The target was the PTS system fructose-specific EIIABC component from bacteria.

Target sequence: MILQNAFKPATIKIGLESEDKDELLEELIDVLAKNYPGGMVFPRESVLKALWAREEKMSTGIYKGVAVPHATVDGIDSLRGVLGISKKGIEYESLDGNPVYLVFLLVSPPSEAEIHLDALKQIALLIQDSLLLENLMKAATPEKVYSLIRGFEESIGAM

Starting minibinder: MSSELKITPLKDEDEKNAVARISYDGSELILYRHDDGTYSYEVESGELDAIMVLAMHDYIDVNYN

In silico complex, binder last:
């Protein structure tokens, strides 16, 4: 249930407006901040700094138009995510040289490092499924995206 | 029937700056860590795919300081 908890309809944005990596990280962090629990302080500057620090080690724009910007951040309460879909493509400096259309942002506290790594492993399995990727990229609503994620997570548990 | 991802740690005595060998579905790469904290890779055989890329990131995330 890791992906279902990280990517809920409220943190799924279809129609990303960003055209490059810098704009994209700001746009996704805005979604995360808007949906951060009331009564908790969202550590925006620490999140952004950590994402860039991780990105500088090796680009998280990986394959088939997918990017997974991610970082461990002091001050975040638990694993949190934003899923974004771009219709026009984002210049992300991906390892394969292609624009990015599907983005999985993940941030977590150091105490949840194993859950964070498990989430990344599940995303890796997800992106191997070309039909699922196509369906995610074509989804018209956050609720449809969420349903696809839930179905995927249930299918890997049913093995 | 299984595609198996294998990450084998490497040491400087194996190859300078090499930190891991990553194998998946008949392809192999070597991951390198440089003194400035950046990483690079070299595909030794086969083709780079998303699982190998995510495996490199998994290694980096586990060993990141």
């Amino acid at each position: 249930m890791i992906l279902q908890n990280a990517f809920k309809p409220a943190t799924i944005k279809i129609g990303l407006e960003s055209e490059d990596k810098d704009e994209l990280l700001e746009e996704l962090i805005d979604v995360l901040a808007k949906n951060y629990p009331g009564g908790m302080v969202f550590p925006r500057e620490s999140v952004l700094k950590a994402l860039w620090a991780r990105e500088e080690k090796m680009s998280t724009g990986i394959y088939k138009g997918v990017a997974v910007p991610h970082a461990t951040v002091d001050g975040i309460d638990s694993l949190r995510g934003v899923l974004g879909i771009s219709k026009k493509g984002i210049e992300y400096e991906s390892l394969d040289g292609n624009p990015v259309y599907l983005v999985f942002l993940l941030v977590s506290p150091p105490s949840e490092a194993e859950i964070h790594l498990d989430a990344l492993k599940q995303i890796a399995l997800l992106i191997q499924d070309s039909l699922l990727l196509e369906n995610l990229m074509k989804a018209a609503t956050p609720e449809k995206v969420y349903s696809l994620i839930r179905g995927f997570e249930e299918s890997i548990g049913a093995m | 029937m299984s595609s198996e991802l294998k990450i084998t740690p490497l040491k400087d005595e194996d190859e300078k700056n090499a930190v891991a060998r990553i194998s998946y579905d008949g392809s192999e790469l070597i991951l390198y860590r440089h003194d400035d904290g950046t990483y690079s890779y070299e595909v030794e055989s086969g083709e780079l795919d998303a699982i190998m890329v995510l495996a490199m990131h998994d290694y980096i995330d586990v060993n990141y300081n």

All structures and binding effects were predicted from computer-generated interfaces, and none was measured.

The first step combined L54F and I60Q in the binder's helix, where Leu54 lay against target Ile62 and Ala124, and Ile60 against target Arg54, Lys57 and Met58. The result was a looser predicted binder than the starting design, which remained the incumbent, the best design so far. The variant could not be placed reliably on the target, and neither change could be blamed separately.

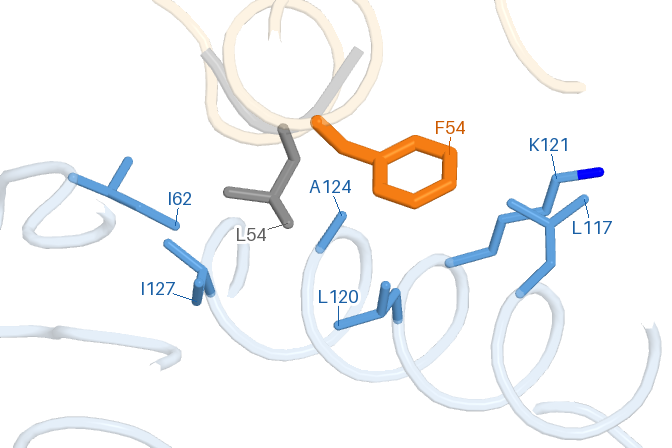
L54F beside target Ile62, Leu120 and Ala124, with the old side chain gray, the new one orange and target residues blue. Here and below, any dashes link polar atoms that lie close in one sampled model; only those that persist from model to model count as bonds in the text.

H57Q replaced a helix histidine that touched target Met58, Thr60 and His70 and hydrogen-bonded to Arg54 and the Ser59 backbone. The change was predicted to be roughly neutral for binding and was not kept. Glutamine gave up the ring's packing but preserved the hydrogen bonds, which suggested that these mattered more.

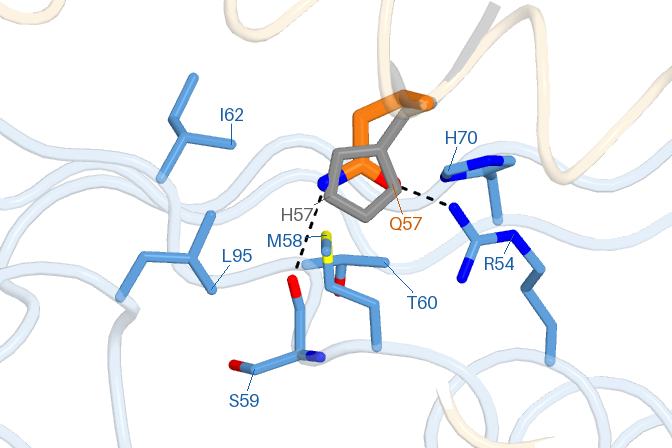
H57Q among target Arg54, Met58, Ser59 and His70.

I51V and D58N altered helix residues Ile51, which rested on target Ala124 and Gln128, and Asp58, which grazed target Leu117 and Lys121. Relative to the incumbent, the modelled interaction was about as strong, and the pair was set aside. Valine lost Ala124 while asparagine settled against Leu117, so a small loss may have offset a small gain.

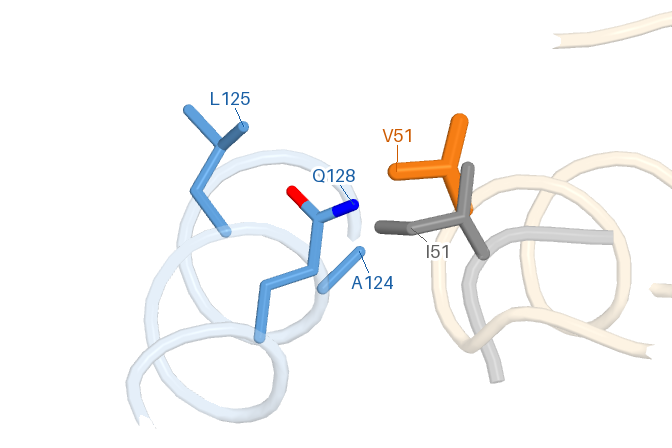
I51V near target Ala124, Leu125 and Gln128.

Y24T and Y39E fell in the binder's strands. Tyr24 hydrogen-bonded to target Gln128, while Tyr39 leaned on target Lys57 and shared a backbone-to-backbone hydrogen bond with it. The computed verdict was reduced binding. No dependable arrangement emerged, so the cost of losing either aromatic ring remained uncertain.

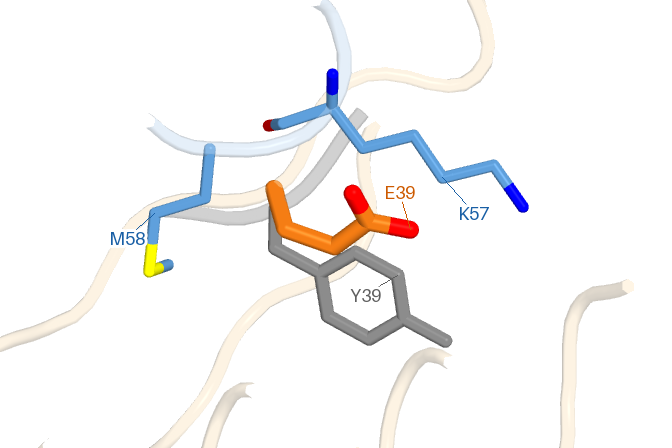
Y39E beside target Lys57 and Met58.

Y39Q alone replaced the same tyrosine next to target Lys57. There was reason to expect weaker binding. The new contacts could not be established, but glutamine can make the same backbone bond as tyrosine, so the loss probably lay in the ring's packing or its support of the strand.

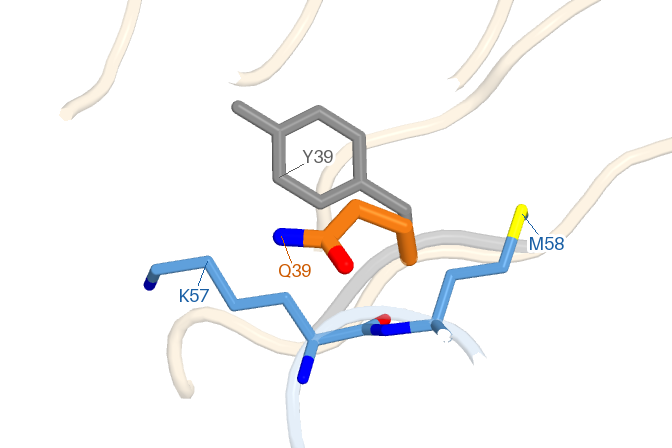
Y39Q, laid onto the earlier design's pose, near target Lys57 and Met58.

The next step paired Y41M, at a strand residue that skimmed target Met58, with V53M, at a helix residue touching target Ile62 and Leu95. The resulting binder was predicted to be about as tight as the incumbent, which stayed. Met41 packed against Met58, and Met53 kept valine's partners. Packing gained elsewhere may have been balanced by the loss of binder Tyr24's hydrogen bond to target Gln128.

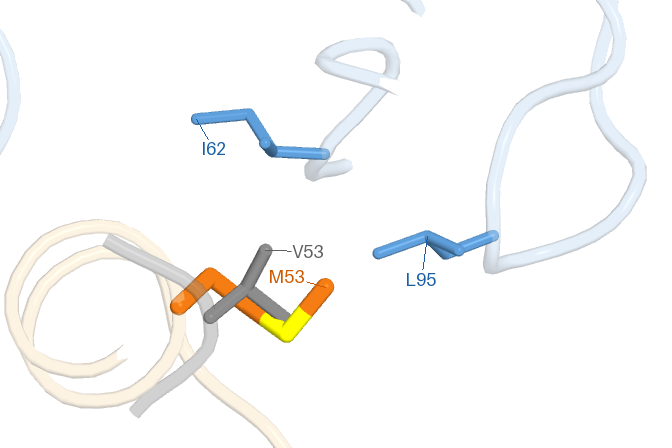
V53M beside target Ile62 and Leu95.

Y39L and D61S removed the ring beside target Lys57 and a helix aspartate that formed a salt bridge with target Arg54 and a hydrogen bond with His70. Together they were predicted to be detrimental to binding. The bound geometry was uncertain, but short, uncharged serine could not have replaced the salt bridge, and leucine may have been a poor substitute for a flat ring.

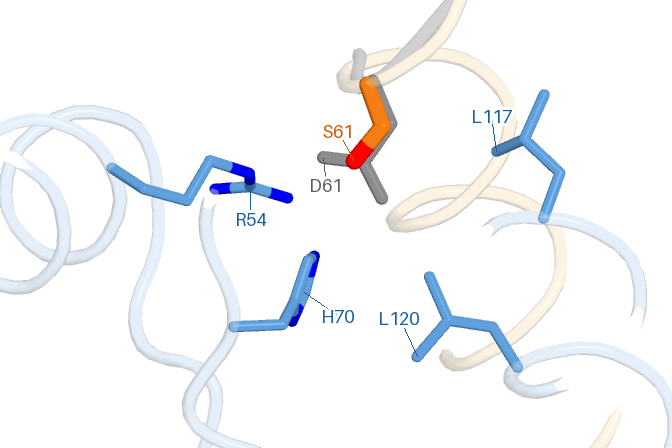
D61S, laid onto the earlier design's pose, near target Arg54 and His70.

I60E put a carboxylate where the binder's isoleucine met target Arg54, Lys57 and Met58. Relative to the incumbent, it weakened the predicted interaction and left no trustworthy placement. Although arginine and lysine carry positive charges, their stems are hydrocarbon, and with methionine they probably offered a surface better suited to a nonpolar partner.

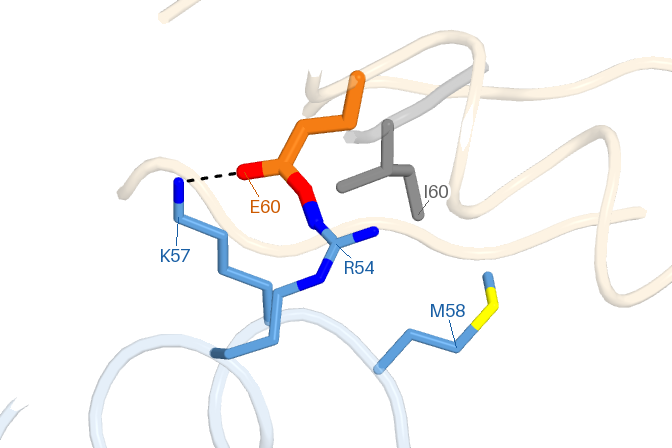
I60E among target Arg54, Lys57 and Met58.

H57R exchanged the binder histidine that bonded to target Arg54 and Ser59 and lay against Met58, Thr60 and His70. The predicted verdict was reduced binding. With no settled complex to inspect, one possibility was that a long, positive side chain fitted poorly among its neighbors in this version of the binder.

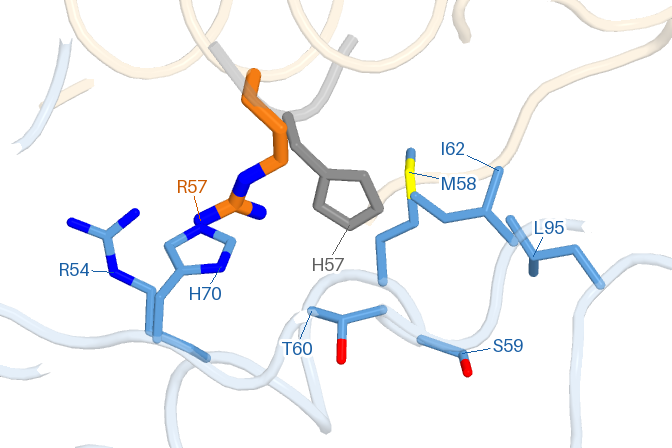
H57R near target Arg54, Met58, Thr60 and His70.

I60S and D61F changed adjacent helix residues, the isoleucine covering target Arg54, Lys57 and Met58 and the aspartate paired with Arg54 and His70. Binding was expected to weaken. No clear contacts could be assigned, although removing both a nonpolar side chain and a complementary charge offered a plausible explanation.

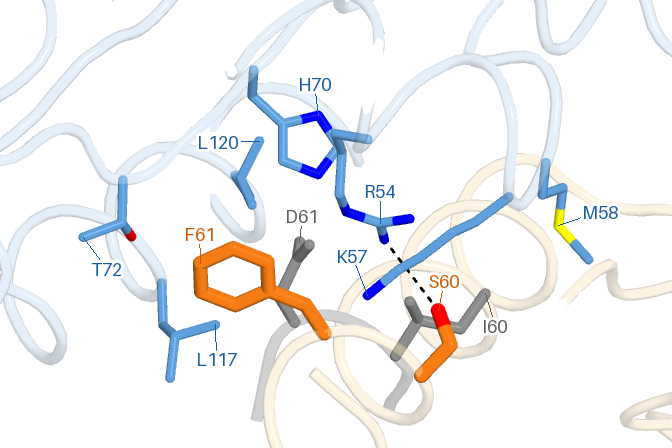
I60S and D61F near target Arg54, Lys57, Met58 and His70.

M56Q accompanied H57R, replacing a helix methionine that touched target Met58 along with the histidine bonded to target Arg54 and Ser59. The result was modelled as a looser binder than the incumbent, and its position on the target was unresolved. Since H57R had already fared poorly alone, the step said little about binder Met56.

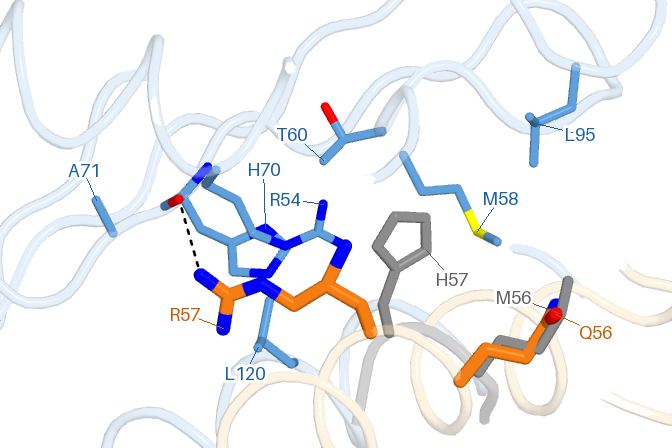
M56Q and H57R beside target Arg54, Met58 and His70.

Y39F and L54M altered the strand tyrosine against target Lys57 and the helix leucine against target Ile62 and Ala124. The pair was predicted to benefit binding, and the variant became the incumbent. Phe39 kept the backbone bond and packing with Lys57 and added target Met58, while Met54 extended leucine's contacts to target Val68 and Leu120. The tyrosine hydroxyl thus seemed dispensable, and flexible methionine may have followed the nonpolar surface more closely, though neither change was tested alone.

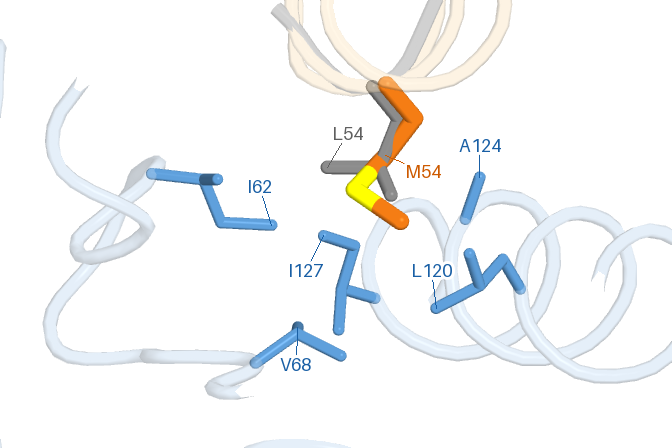
L54M among target Ile62, Val68, Leu120 and Ala124.

I51T and N65Y changed the isoleucine on target Ala124 and Gln128 and the binder's terminal asparagine, which only brushed target Lys57. Relative to the new incumbent, the computed interaction was weaker. Thr51 traded its packing for a hydrogen bond to Gln128, binder Asp49 lost its own bond to that residue, and Tyr65 stayed peripheral. The polar contact apparently did not repay those losses.

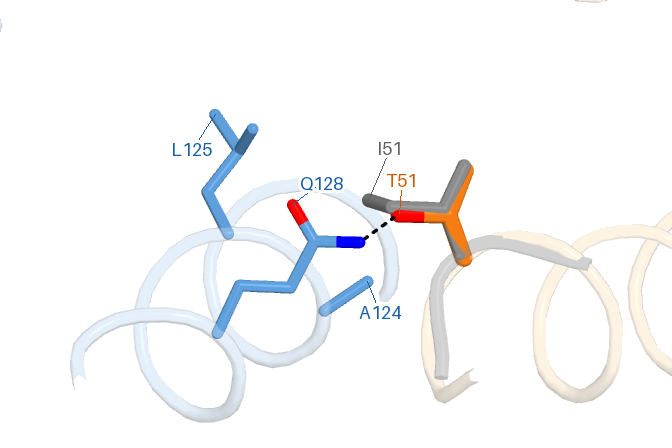
I51T beside target Ala124, Leu125 and Gln128.

D49M and I51S replaced the loop aspartate bonded to target Gln128 and the isoleucine lying on Ala124 and Gln128. The modelled verdict was reduced binding. Met49 found no stable partner, and Ser51 hydrogen-bonded to Gln128 without packing. As with threonine, a small polar residue seemed a poor exchange for isoleucine, although the loss of Asp49 may have contributed.

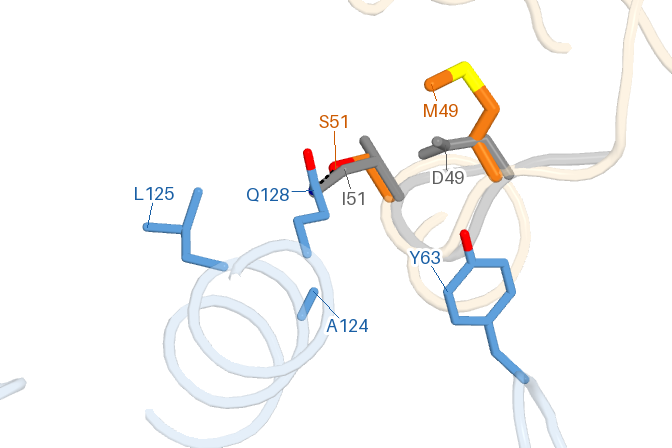
D49M and I51S near target Tyr63, Ala124 and Gln128.

V53G removed a helix side chain that in the incumbent touched target Ile62. There was reason to expect much stronger binding, and the change was carried forward. Glycine itself scarcely reached Ile62, but binder Asp49 and Ala50 now packed against target Gln128, and Ala50 gained a backbone hydrogen bond with it. Glycine usually destabilizes a helix, yet here the missing bulk may have let the helix's first turn sit closer to the target.

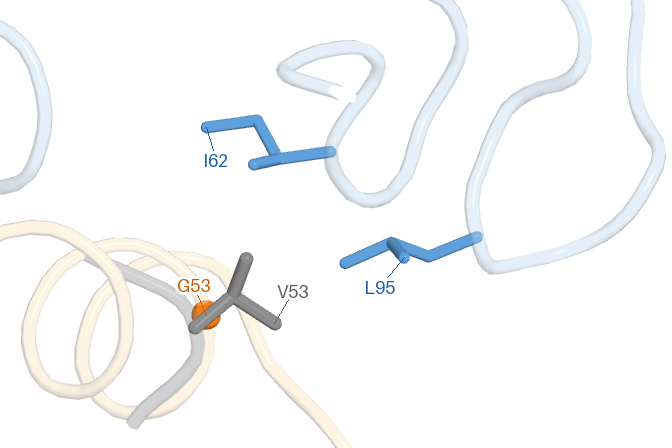
V53G beside target Ile62 and Leu95.

D49R and H57Q replaced the aspartate engaged with target Gln128 and the histidine contacting target Arg54, Met58, Ser59, Thr60 and His70. The resulting binder was predicted to be far looser than the incumbent. Arg49 held no lasting contact, Gln57 lay against target Arg54 and Lys57 without hydrogen bonds, and binder Ala50 lost target Ile127 and Gln128. The earlier neutrality of H57Q cast suspicion on D49R, although the surrounding binder had since changed.

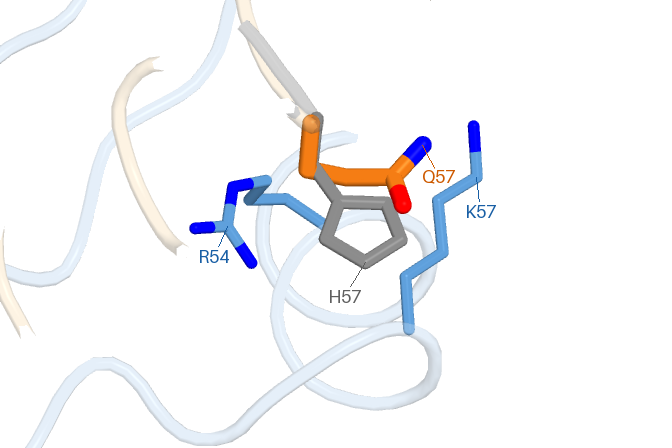
H57Q near target Arg54 and Lys57, with the old binder laid onto the new pose.

A50M enlarged the helix alanine beside target Ile127 and Gln128, while I60V shortened the isoleucine on target Arg54 and Met58. The pair was predicted to be highly detrimental to binding. Met50 reached target Tyr63, Val66 and Ile127, but binder Asp49 lost Gln128, binder Ile51 lost target Ala124, and Val60 made only glancing contact. Extra bulk may have displaced one end of the helix while the other lost its grip.

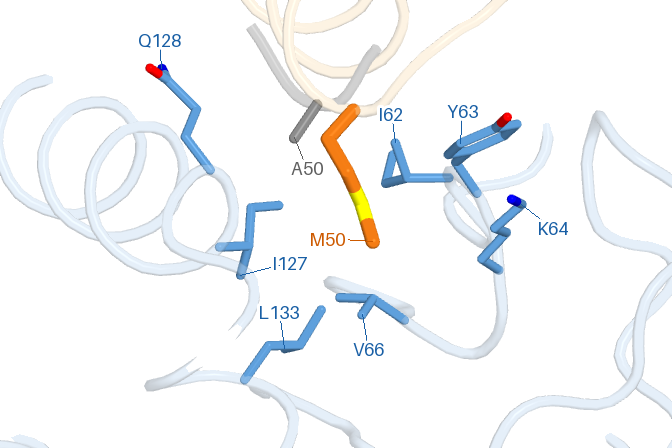
A50M among target Tyr63, Val66, Ile127 and Gln128.

H57R and D58T changed the histidine bonded to target Arg54 and Ser59 and the aspartate at the fringe of target Leu117 and Lys121. Relative to the incumbent, they strengthened the predicted interaction, and both were kept. Arg57 made backbone-mediated hydrogen bonds with target Arg54, Ser59 and Gly61 and lay along Met58 and Ile62, while Thr58 packed against target Leu117 and Leu120. Arginine had fared poorly earlier, so its fit probably depended on Thr58, on intervening changes such as V53G, or on both.

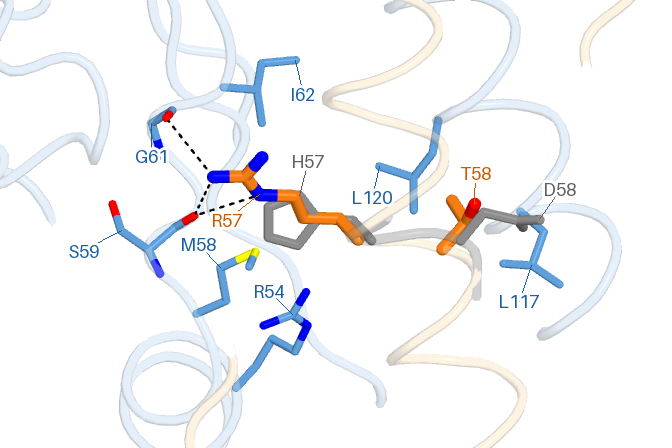
H57R and D58T among target Arg54, Ser59, Gly61, Leu117 and Leu120.

A50H and I51H replaced the alanine against target Tyr63, Ile127 and Gln128 and the isoleucine against target Ala124, Leu125 and Gln128. The computed verdict was greatly reduced binding. No credible bound arrangement remained, perhaps because bulky, polar rings could not fit where the helices approached closely.

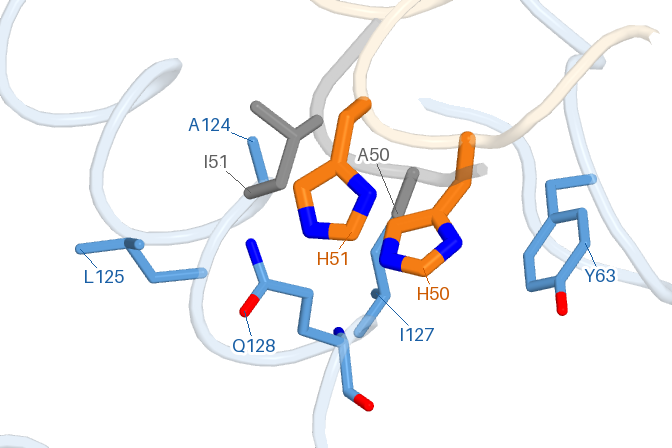
A50H and I51H near target Tyr63, Ala124, Ile127 and Gln128.

The best design overall carried Y39F, V53G, L54M, H57R and D58T. It had a confidently modelled interface and was predicted to bind far better than the start.

Final sequence: MSSELKITPLKDEDEKNAVARISYDGSELILYRHDDGTFSYEVESGELDAIMGMAMRTYIDVNYN

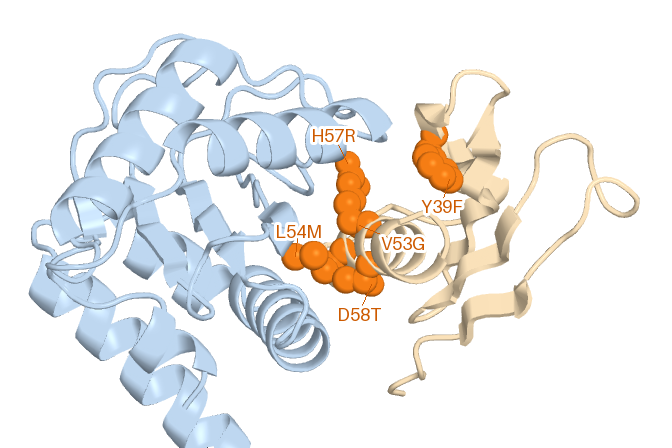
The whole final complex, with the target pale blue, the binder pale orange and side chains that differ from the start as orange spheres.

The predictions favored a binder helix lying close against the target surface from Leu117 to Gln128. On the binder, this meant small residues at 50 and 53, nonpolar isoleucine at 51, flexible methionine at 54 and a hydrogen-bonding aspartate at 49. Around target Arg54, Lys57 and Met58, they favored an aromatic ring at binder position 39, isoleucine at 60 and a salt-bridging aspartate at 61. Binder Arg57 suited the target's loop backbone, but was favored only alongside Thr58 in a design already carrying Phe39, Gly53 and Met54.

The predictions disfavored bulk at binder position 50, polar residues at 51 or 60, and loss of the ring at 39 or the carboxylates at 49 and 61. Most of these preferences rested on paired changes. The most direct evidence favored keeping the ring at 39, avoiding a negative charge at 60 and leaving 53 without a side chain.